The target was a bacterial Imm33-like domain-containing protein: MSIELNQQECCEHYGAQYQPVEQAQLVTISKGIYEGVTPVEGVRYPSPEHMSGWWLTTDEYNGNIDSLVTVHFQHIIEKRPELALYMALPFGYRFNLGGETEHVWFDQEVANESI

The starting antibody Fv, numbered sequentially along each chain, was: VH: EVQLVESGGGLVQPGGSLRLSCAASGFTFSDYWMNWVRQAPGKGLEWVGEILSKEFGGTTHYAESVKGRFTISRDDSKNSLYLQMNSLKTEDTAVYYCARIYNDYDGDYYYTRDLDPWGQGTTVTVSS VL: DIVMTQTPLSLSVTPGQPASISCKSSQSGYKIFLQLFINWVLQKPGQSPQRLIYEVSKRASGVPDRFSGSGSGTDFTLKISRVEAEDVGVYYCMQSLDGVTFGQGTKLEIK

None of these antibodies was made or assayed, so every structure and binding effect is a prediction.

Round 1 combined heavy Tyr111Ala with light Tyr30Trp. Heavy Tyr111 had rested on target Leu26 and formed backbone hydrogen bonds to Thr70, while light Tyr30 covered target Pro46, Ser47 and Pro48. The pair was predicted to be neutral, and the starting Fv remained the working design. Alanine kept the backbone bonds and met target His72, and tryptophan lost target Pro46. The ring at heavy 111 seemed dispensable.

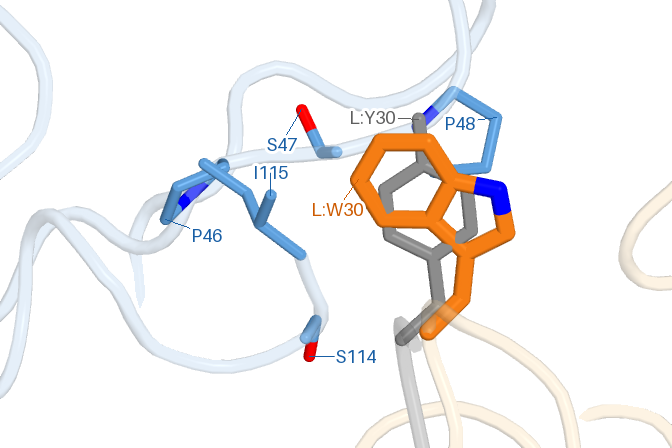
Light Tyr30Trp beside target Pro46, Ser47 and Pro48, with the old side chain gray, the new one orange and the target residues blue. The close-ups each come from a single predicted structure, whose polar contacts are dashed; a bond that most other predictions lack is treated as absent in the text.

Round 2 tried light Glu55Val and light Asp98Ser. The glutamate had grazed target Asp66 and Leu68, and the aspartate had no stable partner. Predicted binding hardly moved, so neither was kept. Valine only brushed target Asp66, and light Ile32 picked up target Glu113. Both original charges probably contributed little.

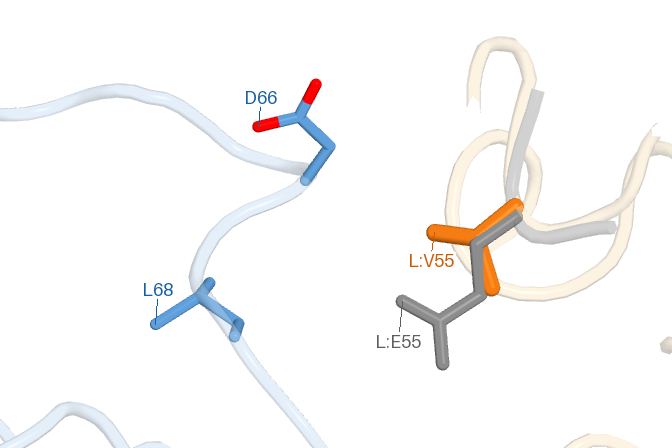
Light Glu55Val near target Asp66 and Leu68.

In round 3, light Gly29Phe replaced a glycine that skimmed target Ser114 and Ile115. The change was predicted to be deleterious and was dropped. The complex could not be modelled reliably, leaving no contacts to explain why.

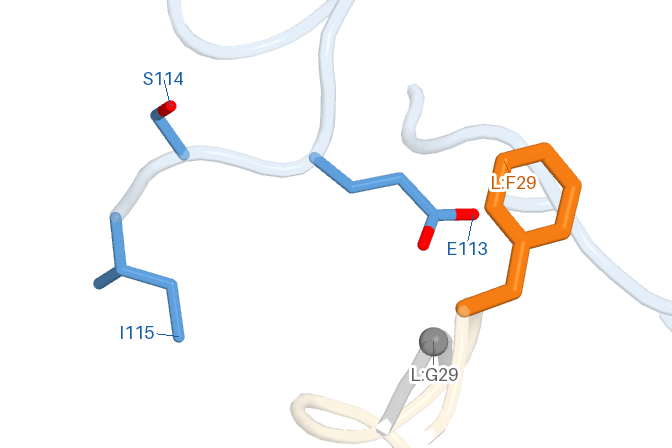
Light Gly29Phe with target Glu113, Ser114 and Ile115.

Round 4 paired light Tyr30Val, removing the ring over target Pro46 to Pro48, with light Ser57Asn, replacing a hydrogen-bond partner of target Asp66. It scored below the working design. Valine met target Tyr45 and bonded backbone to backbone with Ser114, but light Ile32 lost that tyrosine and asparagine scarcely reached target Asp66. Losing either the ring or the serine's bond could have been responsible.

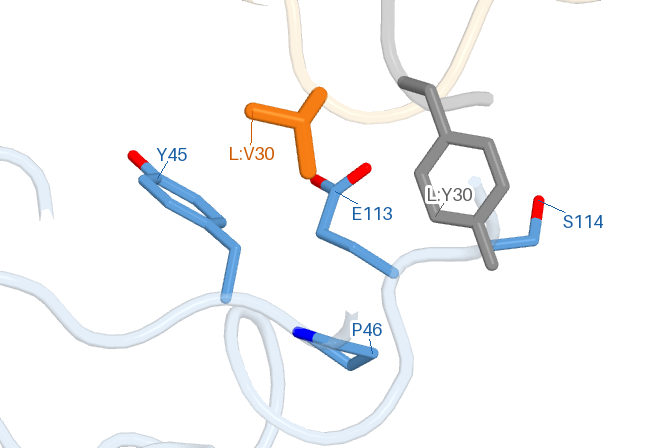
Light Tyr30Val among target Tyr45, Pro46 and Ser114, with the old binder overlaid on the new pose.

Round 5 introduced heavy Tyr111Ser and heavy Thr112Ser. The tyrosine had held target Leu26 and Thr70, whereas the threonine made no lasting contact. Together they were predicted to diminish binding. Neither serine engaged the target, and light Lys58 lost its bond to target Asp66. New contacts elsewhere, with target Tyr34 and Ile65, apparently could not compensate.

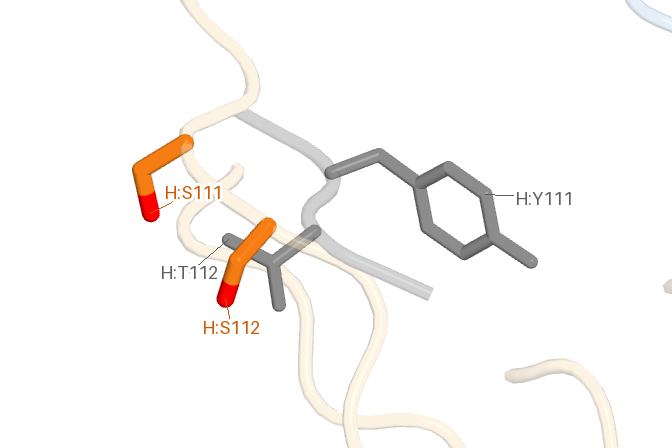
Heavy Tyr111Ser and Thr112Ser, with the old binder overlaid on the new pose and no target residue near enough to draw.

Heavy Tyr109Leu and light Asp98Val made up round 6. The tyrosine had leaned on target His75, and the aspartate had no firm contact. This variant scored below the working design and gave no trustworthy pose. Since serine at light 98 had been tolerated, the lost aromatic ring was the likelier cause, though it was not isolated.

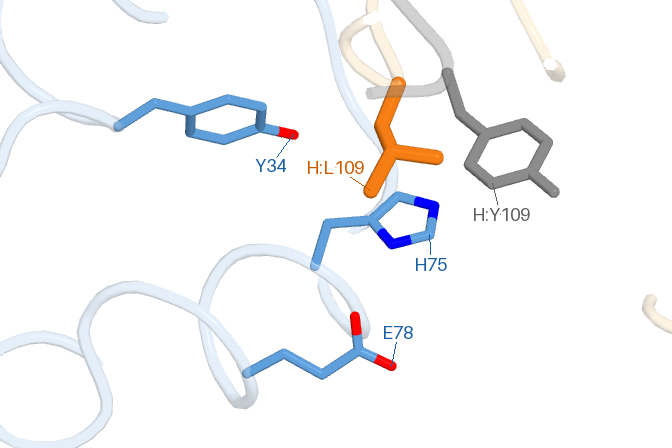
Heavy Tyr109Leu with target Tyr34, His75 and Glu78.

Round 7 repeated heavy Tyr111Ser, at the contact with target Leu26 and Thr70, alongside light Val56Ala, at a position without a consistent partner. The combination was predicted to be deleterious. Its placement on the target was too uncertain to interpret, but the serine shared with round 5 was the natural suspect.

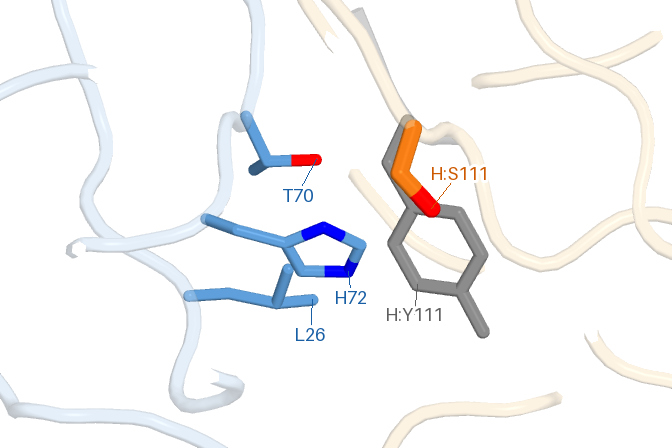
Heavy Tyr111Ser facing target Leu26, Thr70 and His72.

Round 8 exchanged aromatics: heavy Tyr111Trp over target Leu26 and Thr70, and light Tyr30Phe over target Pro46 to Pro48. These changes were predicted to diminish binding. Tryptophan kept the backbone bonds and hydrogen-bonded to target His72 but left Leu26, while phenylalanine retained only target Pro48. The bulky indole may have shifted the fit.

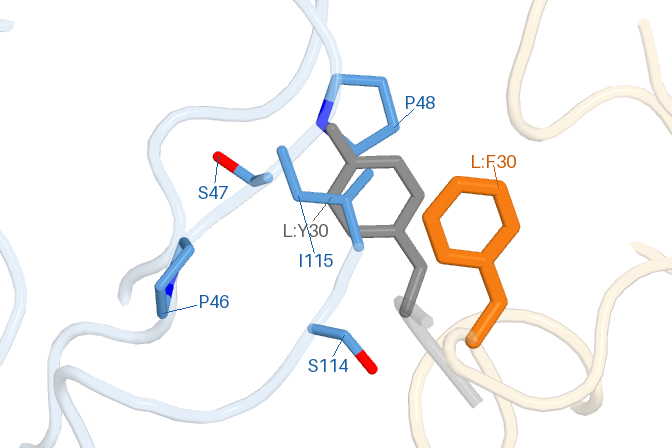
Light Tyr30Phe beside target Pro46, Ser47 and Pro48.

In round 9, the same light Tyr30Phe came with heavy Arg113Thr, replacing an arginine that lay against target His50 and hydrogen-bonded to it. The result scored level with the working design, which was still the starting Fv. Threonine made no stable contact, but phenylalanine kept all the tyrosine's partners and added target Ser114. This suggested that the arginine was expendable, and pointed to tryptophan as the problem in round 8.

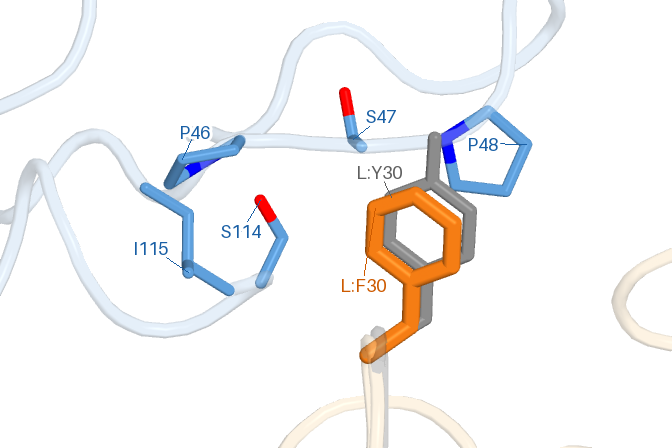
Light Tyr30Phe with target Pro46 to Pro48, Ser114 and Ile115.

Round 10 brought heavy Tyr111Val, again at target Leu26 and Thr70, and light Phe33Met, where the ring had nestled among target Tyr45, Ser47, Met51, Gly53 and Trp55. The pair was predicted to boost binding and became the working design. Valine preserved the tyrosine's contacts and added target His72. Methionine kept target Ser47 and Trp55 and gained packing and a backbone bond with Ile115, while light Tyr30 bonded to the backbone of target Ser114. Heavy Trp33 and Arg113 reached target Ala24 and Leu26, respectively, although light-chain contacts with target Tyr45, Ile65 and Asp66 were lost. Valine's preference for extended backbones may have suited pairing with the target strand, and flexible methionine may have made room for the target's tail. Neither change could be credited alone.

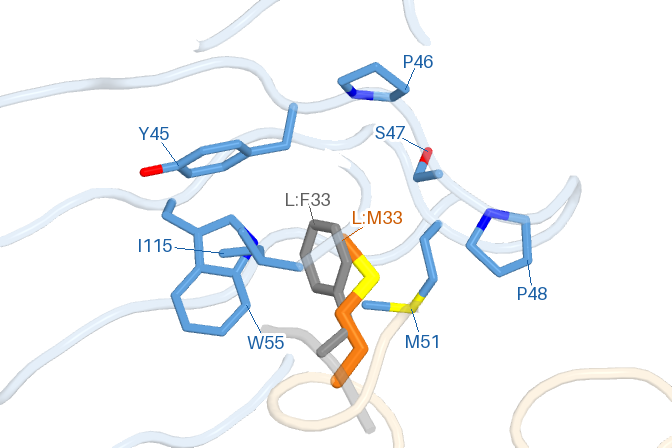
Light Phe33Met among target Tyr45, Ser47, Met51, Trp55 and Ile115.

Round 11 made one change, heavy Trp33Tyr, where the indole had touched target Ala24 and His72. It was predicted to be beneficial and was carried forward. Tyrosine traded that packing for a hydrogen bond to target His72, suggesting that a polar partner suited this histidine better than a broad ring did.

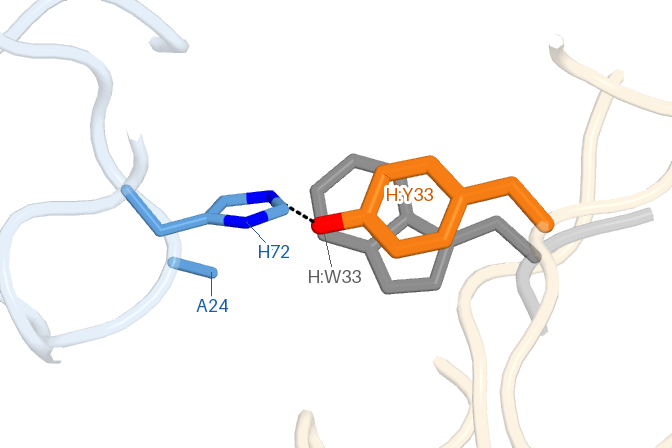
Heavy Trp33Tyr next to target Ala24 and His72.

Round 12 combined heavy Asp108Ser with light Met33Trp. The aspartate had lain against target Tyr34 and bonded to it through its backbone, and the methionine had engaged target Ser47, Trp55 and Ile115. The variant scored below the working design and was set aside. Serine lost target Tyr34, and tryptophan recovered most of the original phenylalanine's contacts but gave up target Ile115. Either loss might have outweighed a new contact between heavy Tyr109 and target Lys79.

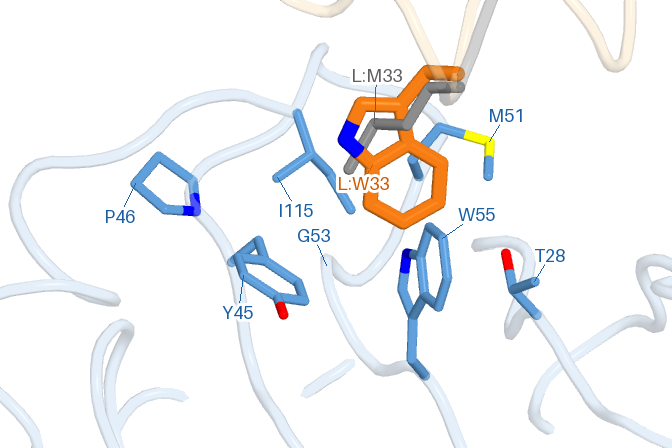
Light Met33Trp among target Met51, Gly53, Trp55 and Ile115.

Light Asp98Tyr, in round 13, altered a residue that just grazed target His50. It was predicted to be neutral and was not adopted. Tyrosine made the same glancing contact, consistent with a position on the rim of the interface.

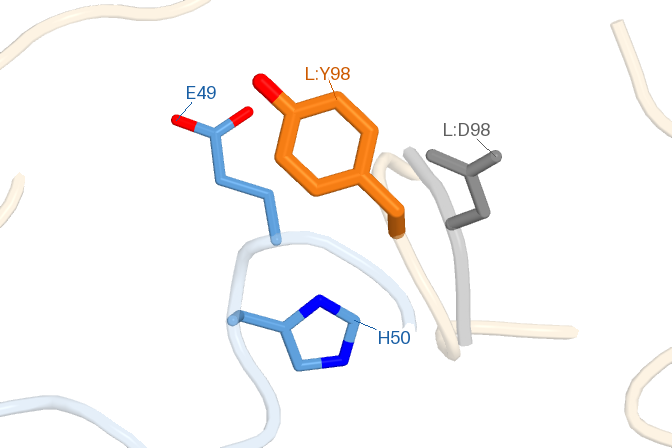
Light Asp98Tyr near target Glu49 and His50.

Round 14 joined heavy Leu52Tyr to heavy Arg113Leu. The old leucine had no regular partner, while the arginine had rested on target Leu26 and His50. The pair scored above the working design and was kept. Heavy Tyr52 only brushed target Ala24 and His50, and heavy Leu113 retained target Leu26 alone. An uncharged side chain may have suited that hydrophobic neighbor better, but the contacts did not settle which change mattered.

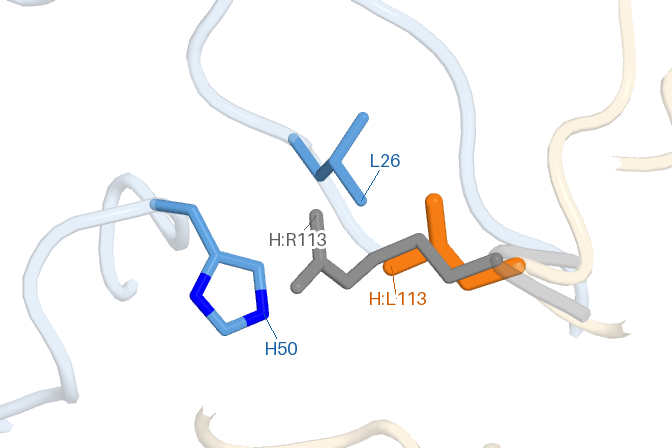
Heavy Arg113Leu with target Leu26 and His50.

The best design carried heavy Trp33Tyr, Leu52Tyr, Tyr111Val and Arg113Leu, plus light Phe33Met. It scored far above the start, with moderate confidence in its modelled interface. Its sequence was: VH: EVQLVESGGGLVQPGGSLRLSCAASGFTFSDYYMNWVRQAPGKGLEWVGEIYSKEFGGTTHYAESVKGRFTISRDDSKNSLYLQMNSLKTEDTAVYYCARIYNDYDGDYYVTLDLDPWGQGTTVTVSS VL: DIVMTQTPLSLSVTPGQPASISCKSSQSGYKIMLQLFINWVLQKPGQSPQRLIYEVSKRASGVPDRFSGSGSGTDFTLKISRVEAEDVGVYYCMQSLDGVTFGQGTKLEIK

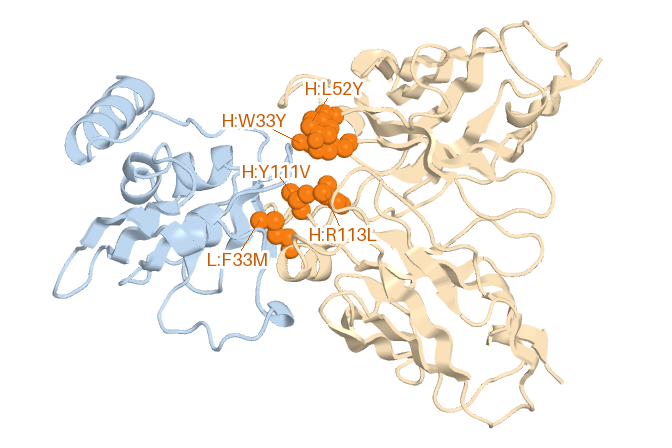
The whole final complex, with the target pale blue, the binder pale orange and the changed side chains as orange spheres.

Overall, the predictions favored backbone pairing at two sites: heavy 111 with target Thr70, and light 30 to 33 with target Ser114 and Ile115. They preferred compact, hydrophobic valine at heavy 111 together with flexible methionine at light 33, an aromatic ring at light 30, and a hydrogen-bonding tyrosine at heavy 33. Leucine at heavy 113, against target Leu26, was favored in company with heavy Tyr52. Heavy Phe56, Asp108, Tyr109 and Tyr110 and light Phe37 supplied further packing, while heavy Glu55 bonded to target Gln74, and light Ser57 and Lys58 to target Asp66. The predictions argued against phenylalanine at light 29 and, on the evidence of paired changes only, against serine or tryptophan at heavy 111, serine at heavy 108, leucine at heavy 109, valine at light 30, tryptophan at light 33 and asparagine at light 57.